How does one antibody hold a surface that changes character along its length? On the DUF4325 domain-containing protein from Bacteroidales, the site begins on a helix with glutamines, an arginine, a proline and leucines, then runs into a cluster of acids around an asparagine. Acids give up water when covered, so they need charged or polar partners in return; the proline and leucines offer only surface to press against.

Target sequence: MVEFKFSQFGTNFGSSDMGAKIRQQLRPLLDNDEKVVLDFTGVNVVTNSFADECIAKLLLEMPLDDLKKHTTFRGLNPLAERSVLVALQRRYKVIRKQVKI

Starting antibody, heavy and light variable domains: VH: EVQLQESGPSLVKPSQTLSLTCSVTGDSVDIYRRSWIRKFPGNKLEYMGYIRSNGKTKYHPSLKSRISITRDTSKNQYYLQLNSVTTEDTATYYCARGRPDYWGQGTSVTVSS VL: DIVLTQSPATLSVTPGDSVSLSCRASQSVGMALHWYQQKSHESPRLLIKYATQSASGIPSRFSGSGSGTDFTLSINSVETEDFGMYFCQQALKKIHTFGGGTKLEIK

Backbone model:
Amino acid sequence: MVEFKFSQFGTNFGSSDMGAKIRQQLRPLLDNDEKVVLDFTGVNVVTNSFADECIAKLLLEMPLDDLKKHTTFRGLNPLAERSVLVALQRRYKVIRKQVKI
Amino acid sequence: EVQLQESGPSLVKPSQTLSLTCSVTGDSVDIYRRSWIRKFPGNKLEYMGYIRSNGKTKYHPSLKSRISITRDTSKNQYYLQLNSVTTEDTATYYCARGRPDYWGQGTSVTVSS
Amino acid sequence: DIVLTQSPATLSVTPGDSVSLSCRASQSVGMALHWYQQKSHESPRLLIKYATQSASGIPSRFSGSGSGTDFTLSINSVETEDFGMYFCQQALKKIHTFGGGTKLEIK
Repeated sequence: MVEFKFSQFGTNFGSSDMGAKIRQQLRPLLDNDEKVVLDFTGVNVVTNSFADECIAKLLLEMPLDDLKKHTTFRGLNPLAERSVLVALQRRYKVIRKQVKI
Repeated sequence: EVQLQESGPSLVKPSQTLSLTCSVTGDSVDIYRRSWIRKFPGNKLEYMGYIRSNGKTKYHPSLKSRISITRDTSKNQYYLQLNSVTTEDTATYYCARGRPDYWGQGTSVTVSS
Repeated sequence: DIVLTQSPATLSVTPGDSVSLSCRASQSVGMALHWYQQKSHESPRLLIKYATQSASGIPSRFSGSGSGTDFTLSINSVETEDFGMYFCQQALKKIHTFGGGTKLEIK
């Protein structure tokens, strides 16, 4: 079990650039079969674009079941939680359509 | 308690295939990333490759043409096969789990005529 | 390939001294950097994971710092059991690489 604390990068996450940089740090944890706590304690703002770029785009590299097996969220405020959930649902829907091709 | 134990030959002739077994106790071989790492004379470590919990493998580019990592979940074991060995493959071979956070005891392999 | 350069190659100290071991990466690895100890005739032992986090059961005299390309393993008040090899490892890429090691030896 590894804790990944988002507060080490700031409290307001709105940038796709920052999302991509942080995703690059998360991907090796998941590639190593680590069980990761995604800790948003102390994080005030998570935009939809950050949530997609940082979290939901992991689904481009691994199945949803694999991501769910290896991650647990902690400390998301209600708006941030909604941003993350919407981004994951939207990305999963797109990926399912691509598999049908 | 998680334990990993390497087994196999200590001496292999050039051009032959090196085959090693890692026996796992304390967890299931298919739950965590399983790797092979070797230490050359002179204390240089090389990460040879891995098999993930989902069965996908990845190998060091310099070994890709001659390495194979496989597993047998019914025996709770995983394996290294290294083809066409040379004296440059003389090393201590470790099986390992995770980042690695667990290592086997290591097994010394000499490649010599 | 990401190259990890450890310095110094050898560090001679007296028990009780405090020391710092350096690991520098040829490109940023973020926090994906681990430290291992290997004593003579033993397997490597994980000390520090993800640059700064103590592994389970590791004495508090071991600590890690740094991110990106520059990383430090610190040993506060070296004990006789601490002598041996220390390796850093990048875990950013799927195929990890190790540094060349630092030998910590008694003066």

Numbering is sequential along each chain. All structures and effects here are worked out by computer, from scoring of the modelled interface, and none has been measured in a laboratory.

In the starting model, the heavy-chain covers the acids. Arg33, in its first loop, bonds with target Asp31, Asn32 and Asp33; Arg52 and Ser53, in its second, reach Leu30, Asp33 and Asp66; Arg99, in its third, pairs with Glu34. The light-chain adds Tyr50 against target Leu29 and Glu34, and Lys94 against Asp31.

What happens with glutamate in place of light-chain Ala55, in the second loop?

Prediction: the modelled interaction gets stronger, and the swap joins the working design. Neither alanine nor glutamate has a steady contact with the target, so the contacts do not explain the gain.

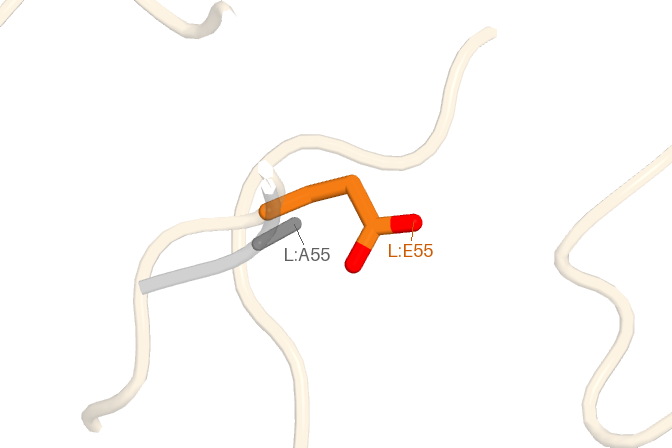
Glutamate in place of light-chain Ala55, with the old side chain gray, the new one orange and target residues blue, though none is close enough to be drawn. In every panel, a dashed line is a polar contact in that particular model; the description keeps to bonds found in a majority of the models.

What does serine do in place of heavy-chain Arg33, in the first loop?

Prediction: the modelled interaction gets much weaker, so arginine stays. Its side chain hydrogen-bonds to target Asn32 and to the backbone of Asp31, while its own backbone bonds to Asp33. Serine is not placed with confidence. A likely reason is that it is short and uncharged, a poor substitute beside acids.

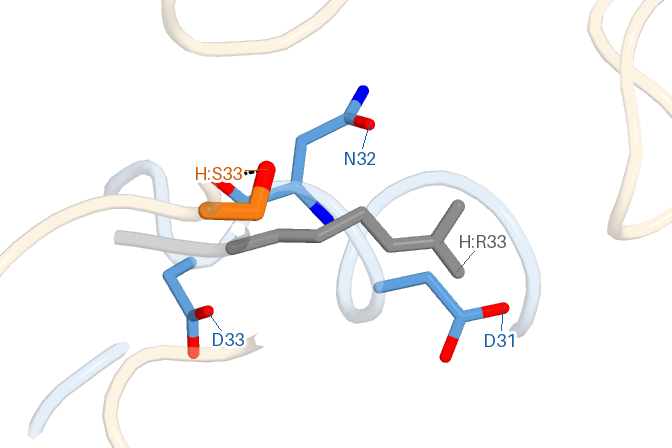
Serine in place of heavy-chain Arg33, near target Asp31, Asn32 and Asp33.

And threonine in place of the same heavy-chain Arg33?

Prediction: again much weaker, and the working design is unchanged. Threonine has no reliable placement in the model either. It is a little bulkier than serine but equally without charge, which fits the idea that the acids here call for a positive side chain.

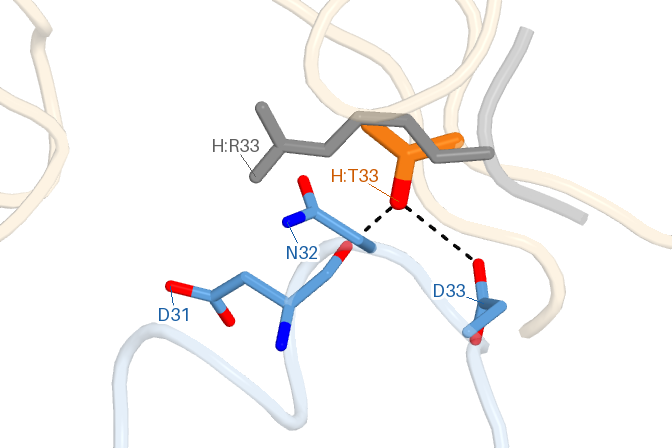
Threonine in place of heavy-chain Arg33, near target Asp31, Asn32 and Asp33.

Now two swaps together: lysine in place of heavy-chain Arg33, and tyrosine in place of light-chain Leu92, in the third loop. What is the effect?

Prediction: this mutant's modelled interaction gets stronger, and both swaps are carried forward. Lys33 keeps the bond to target Asn32 and the backbone bond to Asp33, and adds a backbone-to-backbone bond with Asn32. Leu92 made only slight contact with Gln24 and Pro28; Tyr92 hydrogen-bonds to Gln24, and its backbone bonds to Arg27. Lysine preserves the positive charge and tyrosine brings a polar group, but the pair was tried together, so neither can claim the gain.

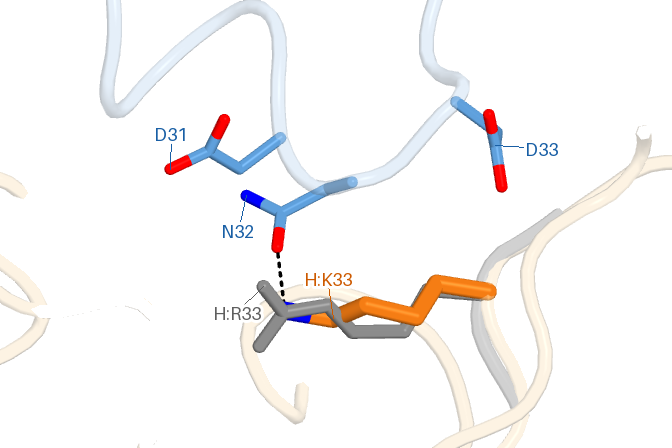
Lysine in place of heavy-chain Arg33, near target Asp31, Asn32 and Asp33.

What if asparagine takes the place of heavy-chain Lys33 while alanine takes the place of light-chain Tyr92?

Prediction: much weaker, and the working design stands. Neither new side chain is confidently placed. The mutant removes a positive charge and an aromatic ring at once, and either loss could matter; this result cannot divide the blame.

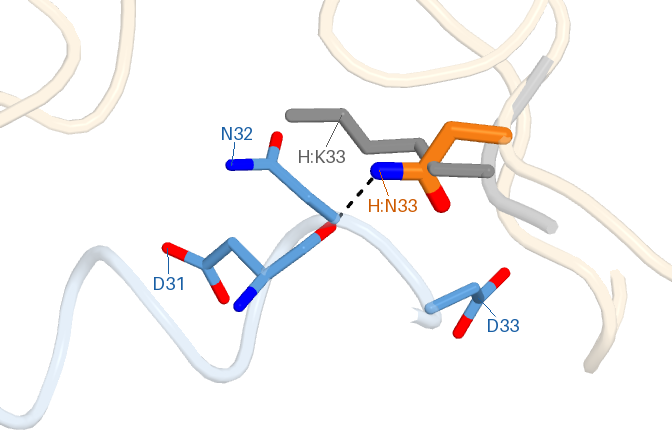
Asparagine in place of heavy-chain Lys33, near target Asp31, Asn32 and Asp33.

What does threonine do in place of light-chain Tyr92, with nothing else altered?

Prediction: the modelled interaction weakens, and tyrosine is kept. The bonds to target Gln24 and Arg27 disappear, and threonine finds no steady contact of its own. It is probably too small to replace the larger aromatic side chain.

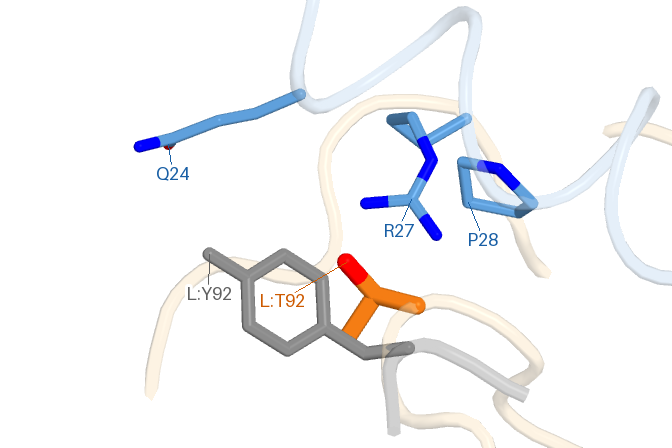
Threonine in place of light-chain Tyr92, near target Gln24, Arg27 and Pro28.

What about valine in place of heavy-chain Ile31, in the first loop?

Prediction: no real change in the modelled interaction, and isoleucine remains. Either side chain only grazes target Asp33, and the two are alike in being branched and apolar, which probably accounts for the tie. Light-chain Tyr92 loses its bond to Gln24 in this model, without a visible cost overall.

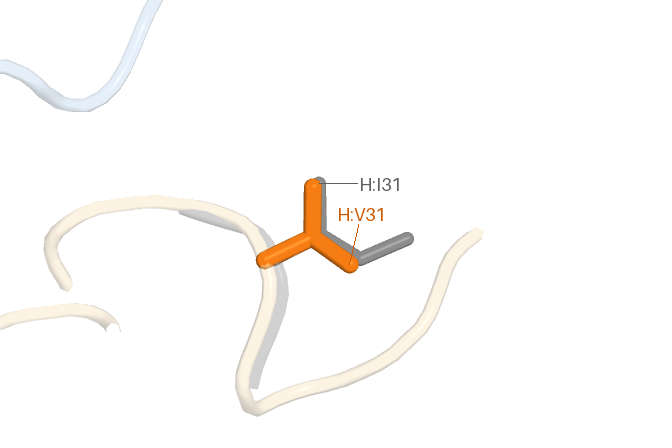
Valine in place of heavy-chain Ile31, with no target residue close enough to be drawn.

Suppose proline stands in place of heavy-chain Lys33. What follows?

Prediction: a much weaker modelled interaction, so lysine stays. Proline still touches target Asn32 and Asp33, but all of lysine's hydrogen bonds there are gone. Contact alone seems not to suffice: proline has neither a positive charge nor a backbone hydrogen to offer.

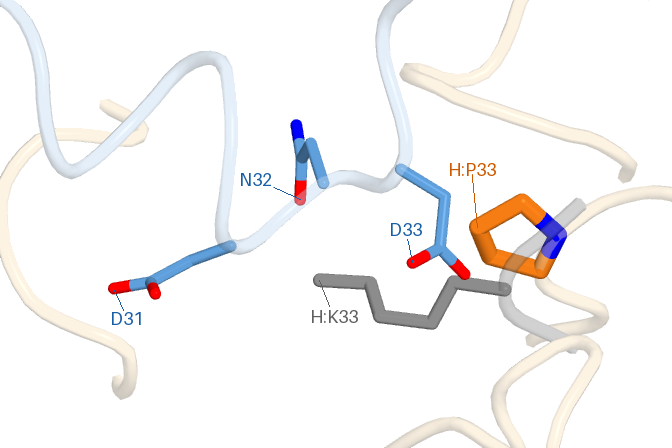
Proline in place of heavy-chain Lys33, near target Asp31, Asn32 and Asp33.

How does glutamate fare in place of light-chain Tyr92?

Prediction: weaker, and the working design keeps tyrosine. On paper the contacts look good: glutamate holds the bond to target Gln24 and the backbone bond to Arg27, and gains a salt bridge with Arg27. Yet the whole pose shifts, and the listed contacts do not explain the loss.

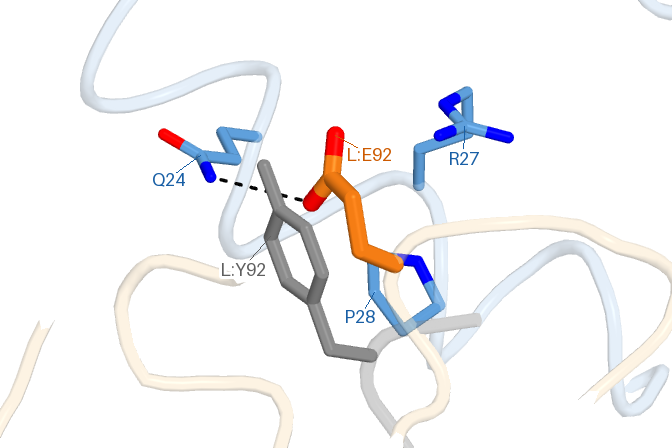
Glutamate in place of light-chain Tyr92, near target Gln24, Arg27 and Pro28.

What comes of serine in place of light-chain Thr52, in the second loop?

Prediction: the modelled interaction stays about level, and threonine is retained. Neither residue has a steady contact with the target. Both are small and carry a hydroxyl, so a swap this mild, away from the contacts, plausibly changes little.

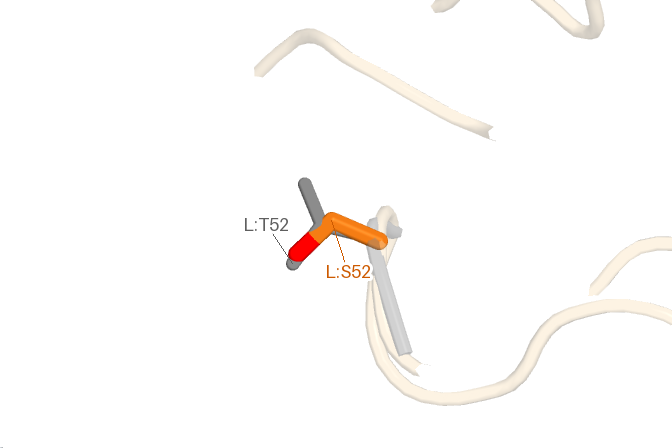
Serine in place of light-chain Thr52, with the old binder laid onto the new pose and no target residue close enough to be drawn.

What if glutamate goes in place of light-chain Lys94, in the third loop?

Prediction: the modelled interaction becomes weaker, so lysine stays. Lys94 rests against target Asp31; glutamate puts a second negative charge near that acid, and repulsion is the likely cost. Heavy-chain Arg52 also loses its bond to the backbone of Asp31, although heavy-chain Lys33 now touches that residue.

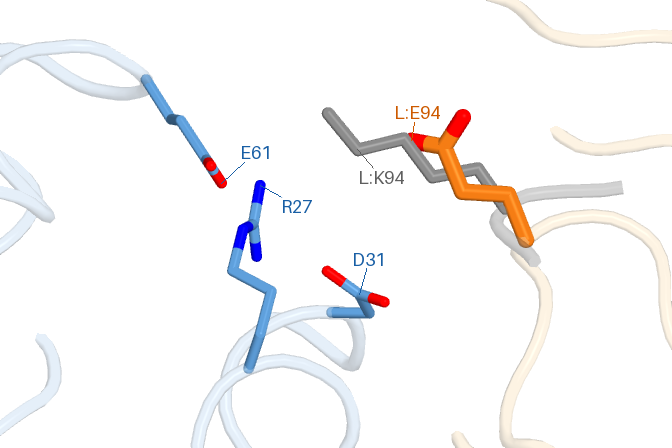
Glutamate in place of light-chain Lys94, near target Arg27, Asp31 and Glu61.

What does phenylalanine do in place of light-chain Gly30, in the first loop?

Prediction: stronger, and the swap enters the working design. Glycine, with no side chain, had no steady contact; Phe30 lies against target Gln24 and Gln25, and light-chain Tyr92 now also touches Pro28. The added aromatic surface probably helps.

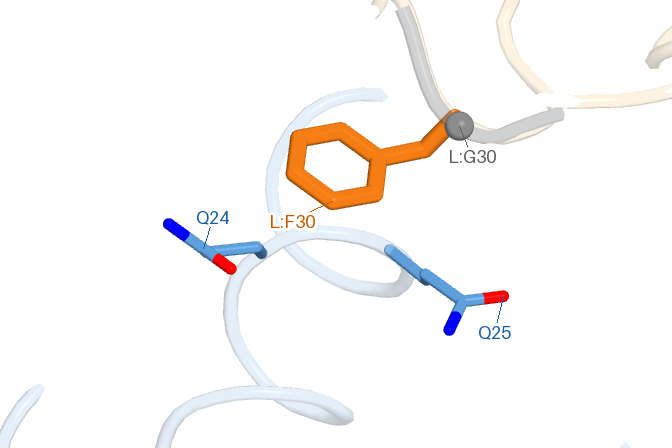
Phenylalanine in place of light-chain Gly30, near target Gln24 and Gln25.

Can valine stand in place of light-chain Tyr50, in the second loop?

Prediction: the modelled interaction is about as strong as before, and tyrosine remains. Valine keeps the contact with target Leu29 and adds Val2, perhaps because it too is apolar. Elsewhere heavy-chain Arg52 gains a salt bridge with Asp31, while light-chain Ala32 lets go of Pro28.

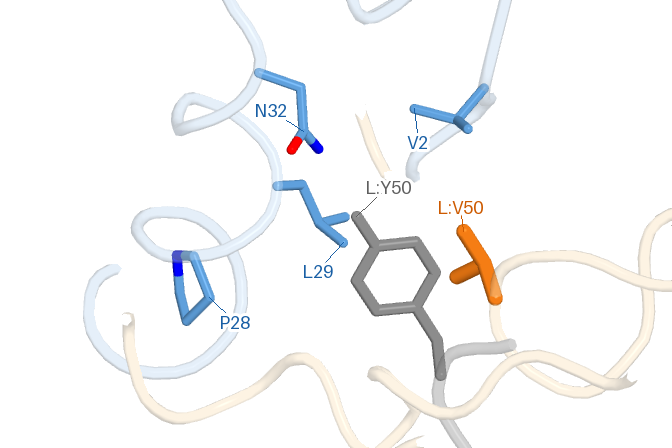
Valine in place of light-chain Tyr50, near target Val2, Pro28, Leu29 and Asn32.

Two more at once: valine in place of heavy-chain Ser53, in the second loop, and glutamine in place of light-chain Lys94. What results?

Prediction: a weaker modelled interaction, and neither swap is kept. Val53 retains its backbone bond to target Asp33 but not the serine side chain's bond, while Gln94 loses lysine's contact with Asp31. Each swap takes something polar or charged away from an acid, which may be the reason, but their shares cannot be separated.

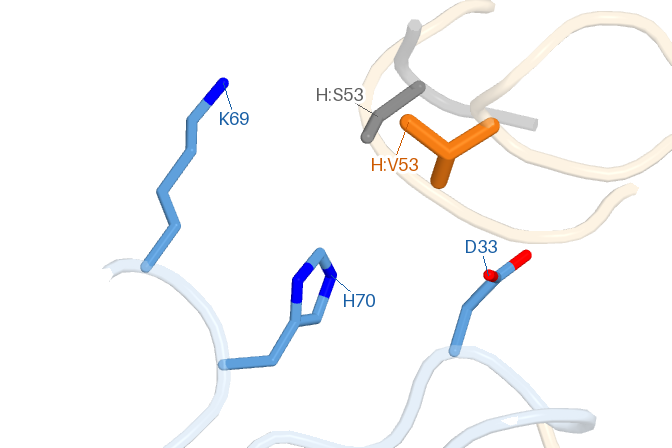
Valine in place of heavy-chain Ser53, near target Asp33, Lys69 and His70.

What about histidine in place of heavy-chain Arg52, in the second loop?

Prediction: this mutant gets weaker, and arginine stays. Histidine still bonds to the backbones of target Leu30 and Asp31 and to Asp33, but arginine's salt bridge with Asp33 is gone. Histidine is shorter and often uncharged, so it probably answers the acid less fully.

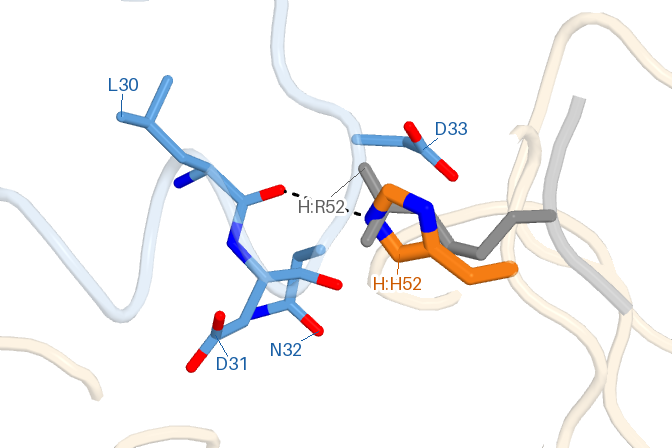
Histidine in place of heavy-chain Arg52, near target Leu30, Asp31, Asn32 and Asp33.

And phenylalanine in place of light-chain Ala32, in the first loop?

Prediction: the modelled interaction gets stronger, and the swap is adopted. Alanine touched only target Pro28; Phe32 covers Gln25, Pro28 and Leu29, and its larger apolar surface likely suits them. Heavy-chain Arg52 also regains a salt bridge with Asp66, though heavy-chain Tyr32 and Ser53 each lose a packing contact.

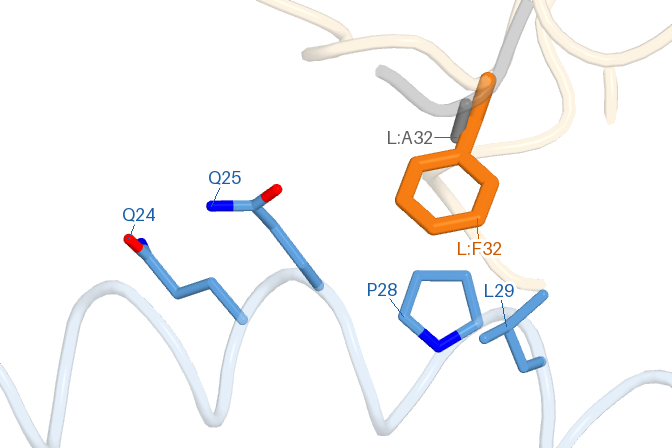
Phenylalanine in place of light-chain Ala32, near target Gln24, Gln25, Pro28 and Leu29.

That last mutant is the overall best, and its modelled interaction is far stronger than the starting antibody's. It carries heavy-chain Lys33 and light-chain Phe30, Phe32, Glu55 and Tyr92.

Final design, heavy and light variable domains: VH: EVQLQESGPSLVKPSQTLSLTCSVTGDSVDIYKRSWIRKFPGNKLEYMGYIRSNGKTKYHPSLKSRISITRDTSKNQYYLQLNSVTTEDTATYYCARGRPDYWGQGTSVTVSS VL: DIVLTQSPATLSVTPGDSVSLSCRASQSVFMFLHWYQQKSHESPRLLIKYATQSESGIPSRFSGSGSGTDFTLSINSVETEDFGMYFCQQAYKKIHTFGGGTKLEIK

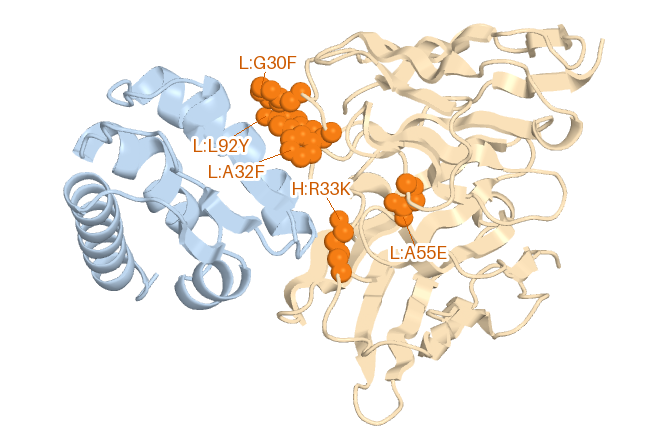
The whole final complex, target pale blue and binder pale orange, with the side chains that differ from the start as orange spheres.

What, then, does this target want from a binder? Over the acids, the predictions favor positive side chains from the heavy-chain. Position 33 needs lysine or arginine: serine, threonine and proline are all much weaker, as is asparagine, though that came with a second swap. Which of the two is better stays open, since lysine arrived alongside Tyr92. Position 52 favors arginine over histidine. Arg99 pairs with target Glu34 but was never varied. Ser53 bonds well to Asp33, though its one test was shared.

Over the helix, the predictions favor aromatic side chains from the light-chain: phenylalanine at 30 and 32, and tyrosine at 92, where threonine and glutamate are both weaker. Position 50 accepts tyrosine or valine. Position 94 favors lysine over glutamate, with glutamine in doubt because it was tried only in a pair. Glu55 helps for reasons the contacts do not show.

What to avoid is a short or uncharged residue at heavy-chain 33, a negative charge beside target Asp31, and trust in a contact count alone: Glu92 gains a salt bridge and still ends up weaker.